A site that mixes exposed hydrophobic side chains with polar ones poses a double problem: a binder has to cover the greasy surface without stranding polar groups away from water. On the target, K structural protein, the site consisted of strands bearing phenylalanine, isoleucine, valine and arginine, beside loops bearing histidines and charged residues. All structures and binding outcomes here were computed, not measured.

Target sequence: MDLNLKVESFTQDRRDWLGSAHGTDAPVSVTLDVSKFTKATHYPDGYIKSGLPLGKITTGGKYGPYDDTATDGRQTLVGFLFTAQDVDARKVASTSVVGSMLIHCFIREAKLPVAVDAAGKTDVAGRIIFV

Starting minibinder, 87 residues: GSGSFSKLKREFRREFREFLKEAEKYSKPSEAERAFYKFMERVLEALKKLAKKLGIDSDELVEELFLKLAAEFDEEWYELYRRLKSS

Co-folded model of the target and the binder:
Amino acid sequence: MDLNLKVESFTQDRRDWLGSAHGTDAPVSVTLDVSKFTKATHYPDGYIKSGLPLGKITTGGKYGPYDDTATDGRQTLVGFLFTAQDVDARKVASTSVVGSMLIHCFIREAKLPVAVDAAGKTDVAGRIIFV
Amino acid sequence: GSGSFSKLKREFRREFREFLKEAEKYSKPSEAERAFYKFMERVLEALKKLAKKLGIDSDELVEELFLKLAAEFDEEWYELYRRLKSS
């Protein structure tokens, strides 16, 4: 069992939303489009918290925050950010940040940084369970 | 009270062993994975229903019981899943 390989602790982000190590050995590599994130909402302390719900932008294939009112593809929930991303430290000329996303997991819903609506839960039914 | 949860857990442990036997027959790992999640959804629903029947208003208890069972099942699930992916 490879569960022990994911015990690494991030000093500012504890992943309280993640109910177990289930699914954490197969995260998906993603590129985040920082221009789709809002400081006040998504990184008020300078970093994007793990557990942020993500949607895929159809043009270009980058990812942004799940937003059920979007029309660029982010209206469909795909997964949850696995590793917190320090946006302030990465704000040189790049608008993109490489990260990882969980697509199979058990989630402590009350601990998520941003709530997921019923439509989002339907999008991931069969591969993510909200507890 | 707690005896009812123990009985439910024993029933799900037995059902999980049957699930593993049936899931080895899938040709596609994704089908087995979907079936695993359906099984775990049934576990969560049964725990919620039993808690409600017993008058226990604690989402935290249901969460704890679910995640403990999930941790138990996860080891054998991973072994099965890897076998299916390697075939």

The binder met the site with helices 2 and 3. Its Y37, F66 and A70 lay against target F106, its F36, Y37 and D74 gathered around target H22, and its E63 formed a salt bridge with target R108. Each variant was made from the best design so far, called the template, and compared with it. Swaps are always in the binder, and target residues are labelled as such.

The first variant was Y37M/K48Q, written hereafter as Y37->M/K48->Q. In helix 2, Y37 had hydrogen-bonded to target H22 and the target R127 backbone while lying across the strands; K48 had no lasting contact. The binder carrying these swaps was predicted to outperform the starting design and became the template. M37 kept contact with target F106 and G126 through I129, while binder E33 gained a hydrogen bond to target H22 and binder M40 reached target F106. A flexible nonpolar side chain may have let its neighbours settle closer, although neither swap was tested alone.

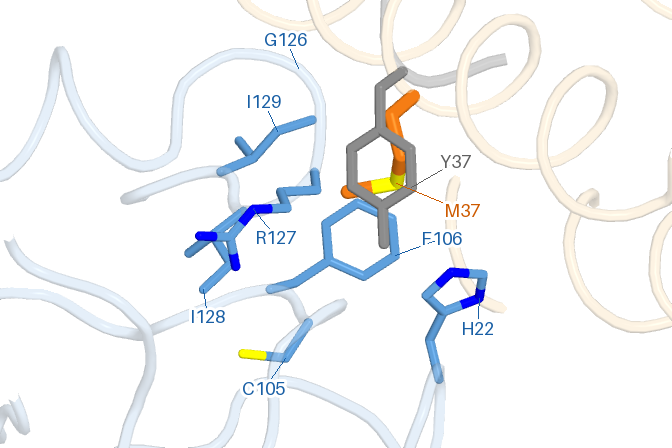
Y37->M with target H22, C105, F106 and G126 through I129, the old side chain in gray, the new in orange and target residues in blue. The close-ups each come from a single predicted structure, whose polar contacts are dashed; the text follows the consensus of the predictions, so the two can differ.

In E41->Q/A70->V/W77->F, E41 of helix 2 had touched target I129 and hydrogen-bonded to the target G126 backbone. In helix 3, A70 had met target F106, and W77 target H22. This variant was a stronger binder in the prediction and became the template. Q41 only grazed target I129, V70 and F77 kept their predecessors' partners, and binder F36 now reached target F106. Fuller packing around that ring is a plausible reason, but the credit belongs to the set.

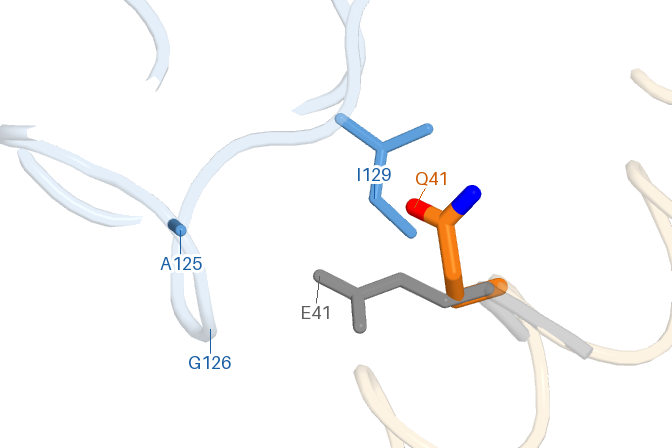
E41->Q with target A125, G126 and I129.

M37->E/Q41->S replaced the methionine lying on target F106 and R127 through I129, and the glutamine grazing target I129. The computed verdict was strongly detrimental. E37 hydrogen-bonded to target H22 and H104 but left target F106, and binder E33 lost its bond to target H22. The new bonds probably could not repay placing a charge against hydrophobic strands.

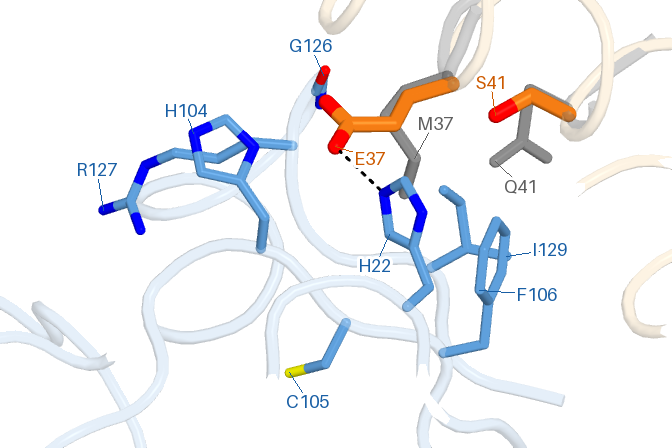
M37->E/Q41->S with target H22, H104, F106, R127 and I129.

F12->L/K49->R/A71->E changed a residue in each helix, none in steady contact with the target. Predicted binding became neither stronger nor weaker, and the template stayed. The replacements also remained clear of the target, which probably explains the tie.

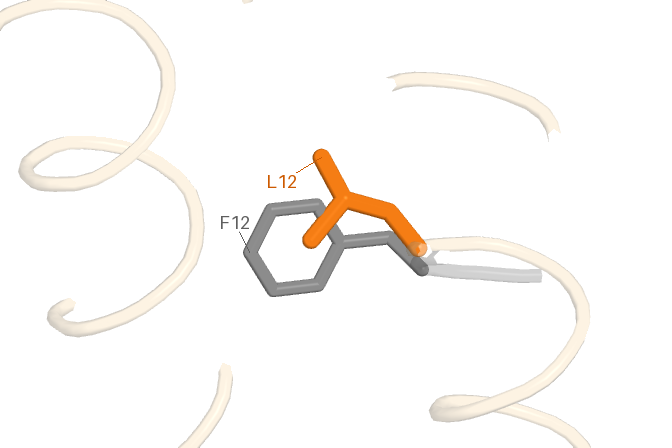
F12->L, with no target residue near enough to draw.

Q41->L/Y78->K altered the glutamine near target I129 and a helix 3 tyrosine hydrogen-bonded to target D25. The variant was expected to bind about as well as the template and was not kept. L41 merely brushed target I129, and K78 target A21, suggesting that the tyrosine's bond was dispensable.

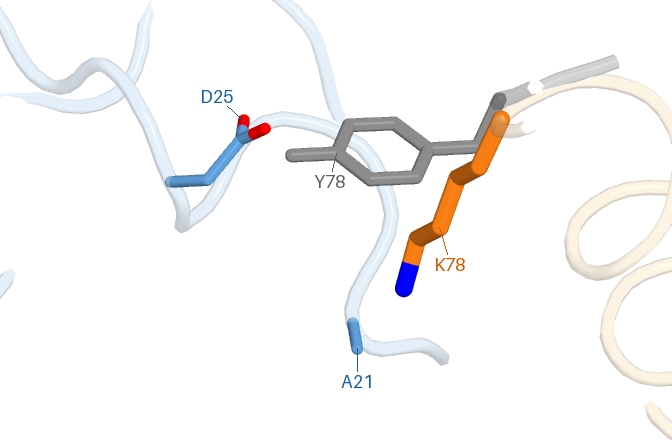
Y78->K with target A21 and D25.

Before F36->L/E63->D/L67->S, F36 had rested on target H22 and F106. In helix 3, E63 had met target R108 and V131, and L67 target G19 and R108. This binder was predicted to underperform the template by a wide margin. It could not be placed reliably, so its contacts are unknown. Shrinking these side chains together may have removed too much packing.

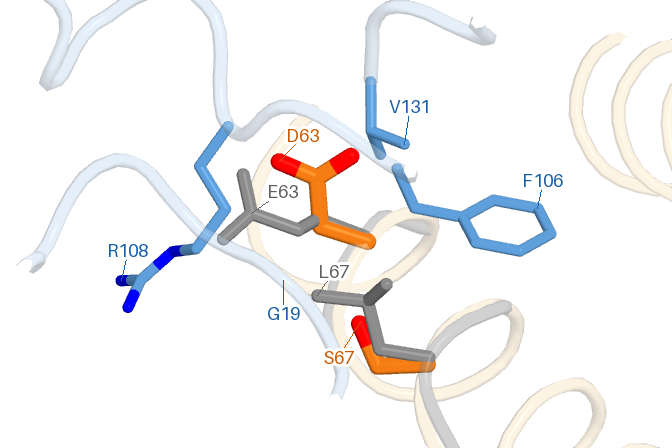
E63->D/L67->S laid onto the template's pose, with target G19, F106, R108 and V131.

E33->F/L44->I lay in helix 2, where E33 had hydrogen-bonded to target H22 and H104, and L44 had skimmed target I129 and F130. The variant was modelled as an about equally effective binder, and the template remained. F33 lay against target H22, A26 and H104, while I44 brushed target V131. Aromatic packing may have made up for the lost hydrogen bonds.

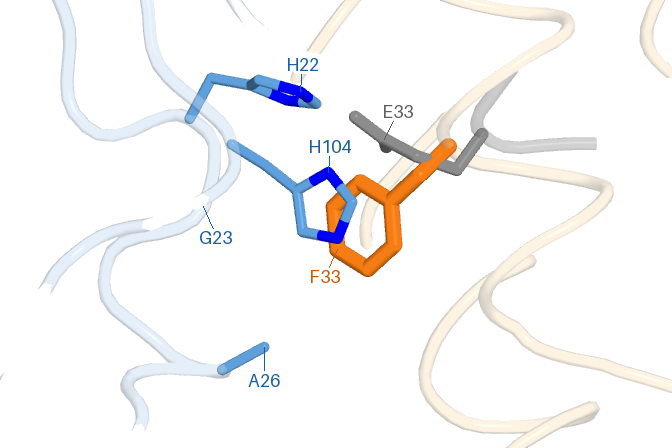
E33->F with target H22, G23, A26 and H104.

Q41->R/S87->R changed the glutamine grazing target I129 and the terminal serine, which had no steady partner. The swaps were computed to be inconsequential and were set aside. R41 lay along target I129 and hydrogen-bonded to the backbone of target A125 and I128. Such bonds may only repay the cost of displacing water and ordering a long side chain.

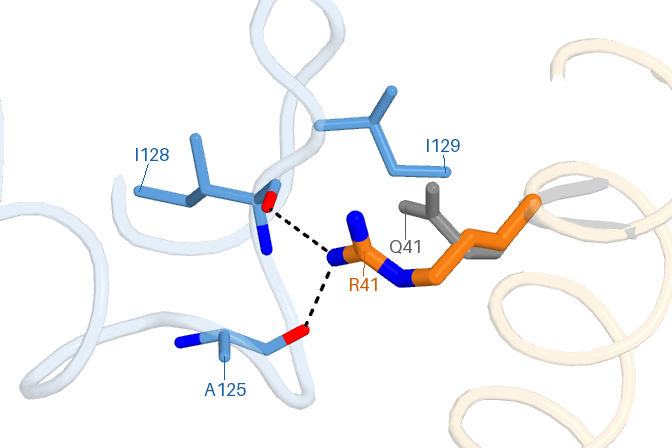
Q41->R with target A125, I128 and I129.

D74->L/F77->Q replaced helix 3 residues that both touched target H22, D74 with a hydrogen bond. The predicted effect was much weaker binding. L74 still touched the histidine but could not bond to it, Q77 made no lasting contact, and binder Y78 lost target D25. The histidine seemed to favor a polar partner with an aromatic neighbour, though their contributions were not separated.

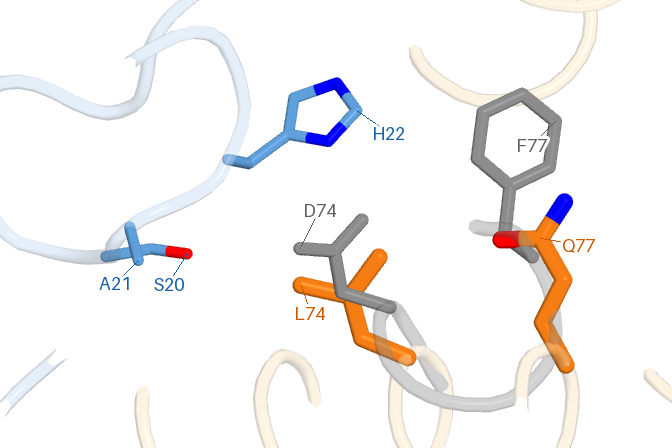
D74->L/F77->Q with target S20, A21 and H22.

F36->S/D74->T changed the ring resting on target H22 and F106 and the aspartate bonded to target H22. This variant was expected to bind far less avidly than the template. No trustworthy arrangement of the complex emerged. Taking both a ring and a carboxylate from around the histidine was a possible cause.

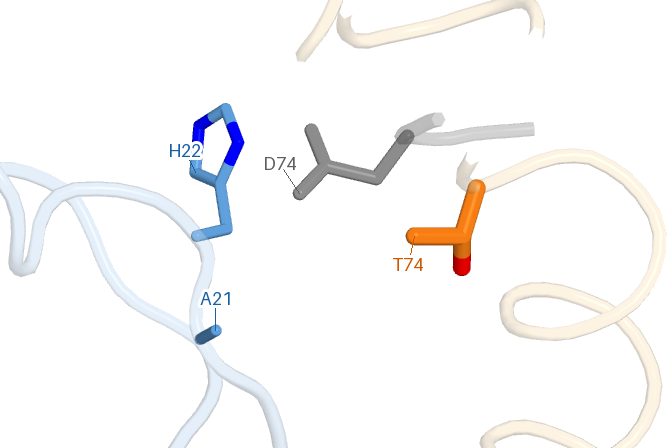
D74->T laid onto the template's pose, with target A21 and H22.

In F36->W/E63->W/V70->A, F36 had touched target H22 and F106, E63 target R108 and V131, and V70 target F106. The resulting binder fell far short of the template in predicted binding. W36 kept its partners and hydrogen-bonded to target H22, W63 kept only target V131, and A70 still met target F106. Binder E64 took over the salt bridge. The tryptophans may have fitted poorly while alanine filled less space, but no single swap can be blamed.

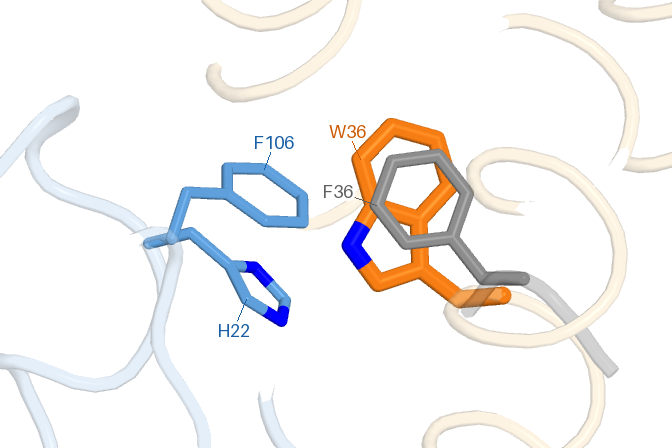
F36->W with target H22 and F106.

R10->K/S87->R involved helix 1 and the chain's end, at positions with no steady target contact. The variant was predicted to be about as effective a binder as the template, which was retained. Neither new side chain engaged the target, consistent with that result.

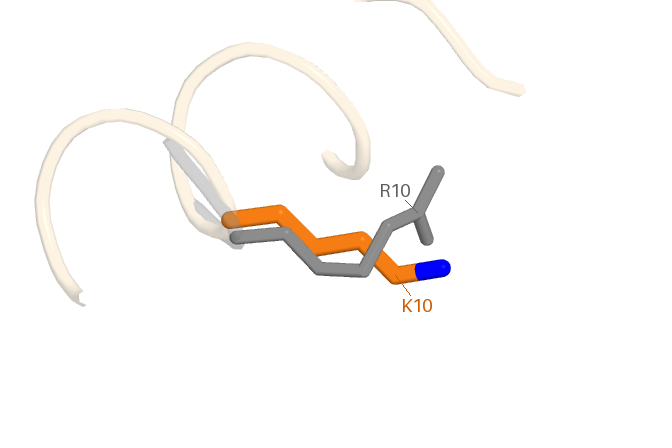
R10->K, with no target residue near enough to draw.

E63->Q/L67->Q/D74->S ran along helix 3, changing the salt bridge partner of target R108, the leucine on target G19 and R108, and the aspartate bonded to target H22. The modelled verdict was severely detrimental. The binder's position became too uncertain to assign contacts. Losing nonpolar packing together with the histidine's partner could account for this.

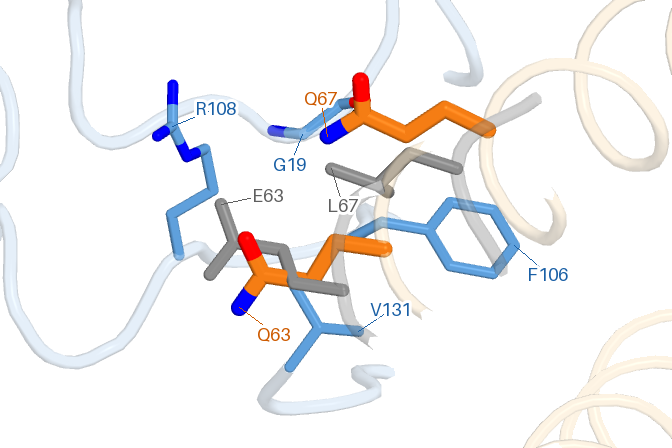
E63->Q/L67->Q with target G19, F106, R108 and V131.

Before R34->K/E63->F/F77->H, R34 of helix 2 had skimmed target G126, E63 had paired with target R108, and F77 had leaned on target H22. The expected effect was weaker binding. K34 had no steady partner, F63 touched target V131, and H77 hardly reached target H22. Since binder E64 again supplied a salt bridge, bulk at position 63 or reduced cover of the histidine seemed likelier causes than lost charge pairing.

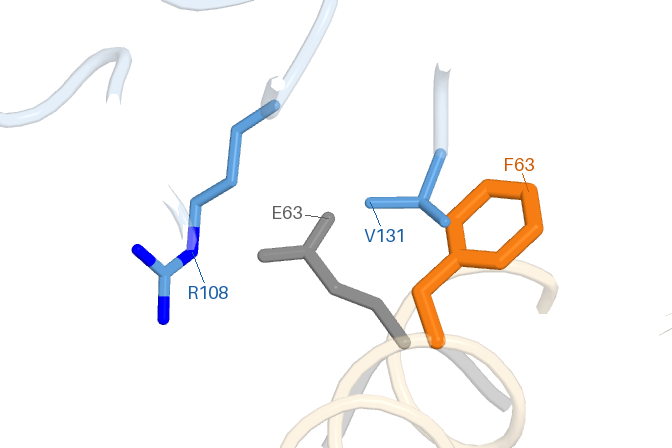
E63->F with target R108 and V131.

R34->H/L67->R/V70->E replaced the arginine near target G126, the leucine on target G19 and R108, and the valine on target F106. The variant was predicted to bind much less avidly than the template. It found no dependable placement. Plausibly, R67 repelled target R108, and E70 put a charge against a nonpolar ring.

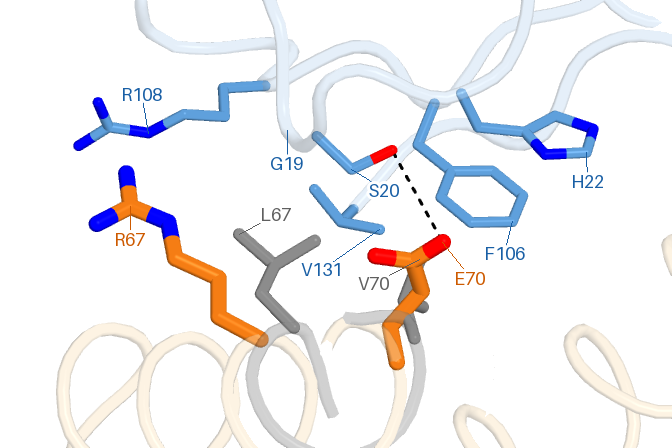
L67->R/V70->E with target G19, S20, H22, F106, R108 and V131.

G3->E/V70->A changed a helix 1 glycine without steady target contact and the valine on target F106. This binder underperformed the template in the prediction. E3 stayed off the target, and A70 still touched the ring. Valine's extra methyl groups probably gave a snugger fit, although an effect of G3->E cannot be excluded.

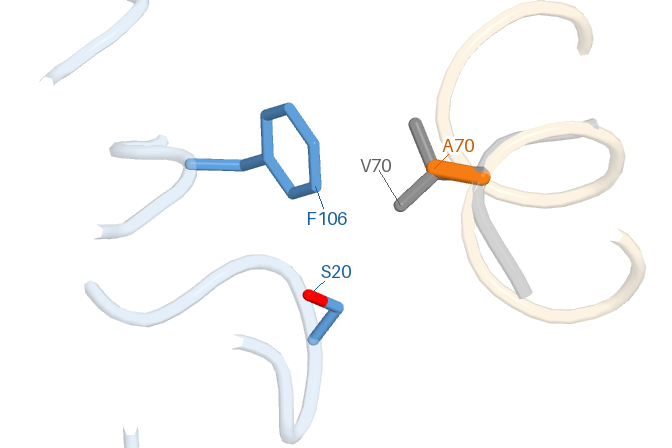
V70->A with target S20 and F106.

In Q41->R/K53->R/E63->A, Q41 had grazed target I129, K53 of helix 2 had no lasting contact, and E63 had formed the salt bridge with target R108. The variant was computed to be a comparable binder and was not adopted. R41 again bonded to the target backbone, and binder A63, L44 and L67 all touched target V131. The salt bridge therefore appeared expendable, though the added contacts may have compensated.

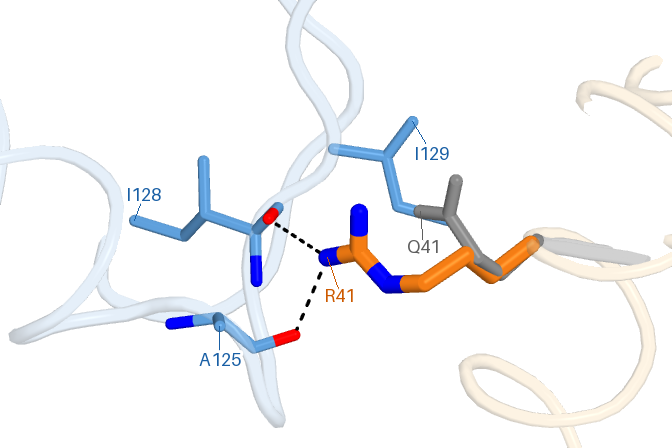
Q41->R with target A125, I128 and I129.

S27->P/Y78->Q changed a loop serine with no steady target contact and the tyrosine bonded to target D25. The swaps were predicted to be inconsequential, and the template stood. Q78 hydrogen-bonded to target H22 instead, again suggesting that this position did not require tyrosine.

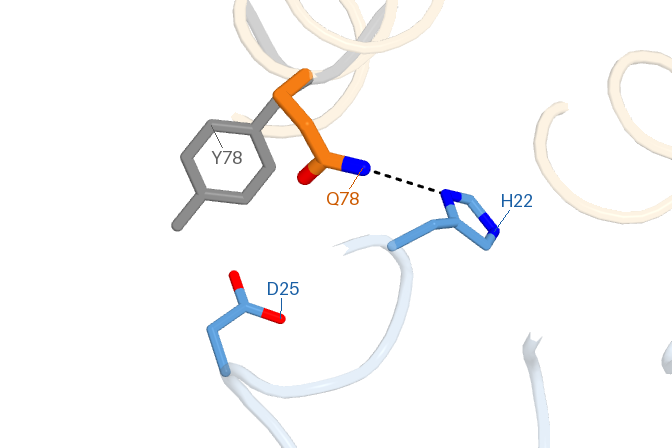
Y78->Q with target H22 and D25.

The best design overall was the second variant, carrying Y37->M/E41->Q/K48->Q/A70->V/W77->F. It was predicted to bind far better than the starting design, with a confidently modelled interface.

Final sequence: GSGSFSKLKREFRREFREFLKEAEKYSKPSEAERAFMKFMQRVLEALQKLAKKLGIDSDELVEELFLKLVAEFDEEFYELYRRLKSS

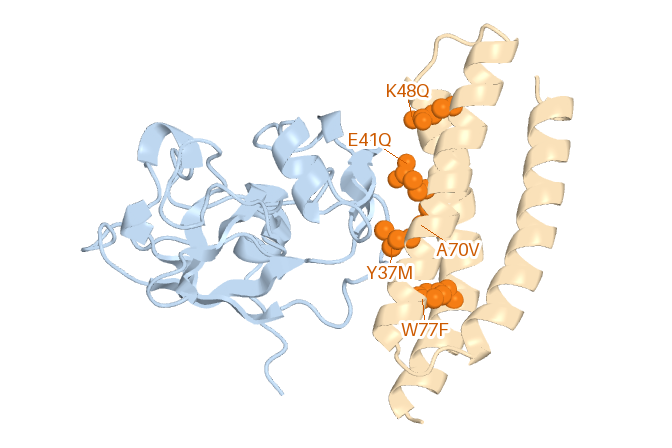
The whole final complex, with the target pale blue, the binder pale orange and side chains that differ from the start as orange spheres.

For this target, the predictions favored close nonpolar cover of target F106 and its neighbouring strand residues, supplied by binder F36, M37, M40, F66 and V70, with L67 against target G19 and R108. Methionine appeared to suit position 37, and valine to suit position 70 better than alanine. Around target H22, they favored the hydrogen-bonding carboxylate of binder D74 together with the rings of F36 and F77. Because swaps came in groups, these individual preferences remain inferences.

Elsewhere there was more freedom. Binder position 33 accepted glutamate or phenylalanine, 41 glutamine, leucine or arginine, 63 glutamate or alanine, and 78 tyrosine, lysine or glutamine. Extra hydrogen bonds did not by themselves raise predicted binding. The predictions favored avoiding charges at 37, 67 and 70, large aromatics at 63, and combinations that shrink F36 or strip target H22 of its partners.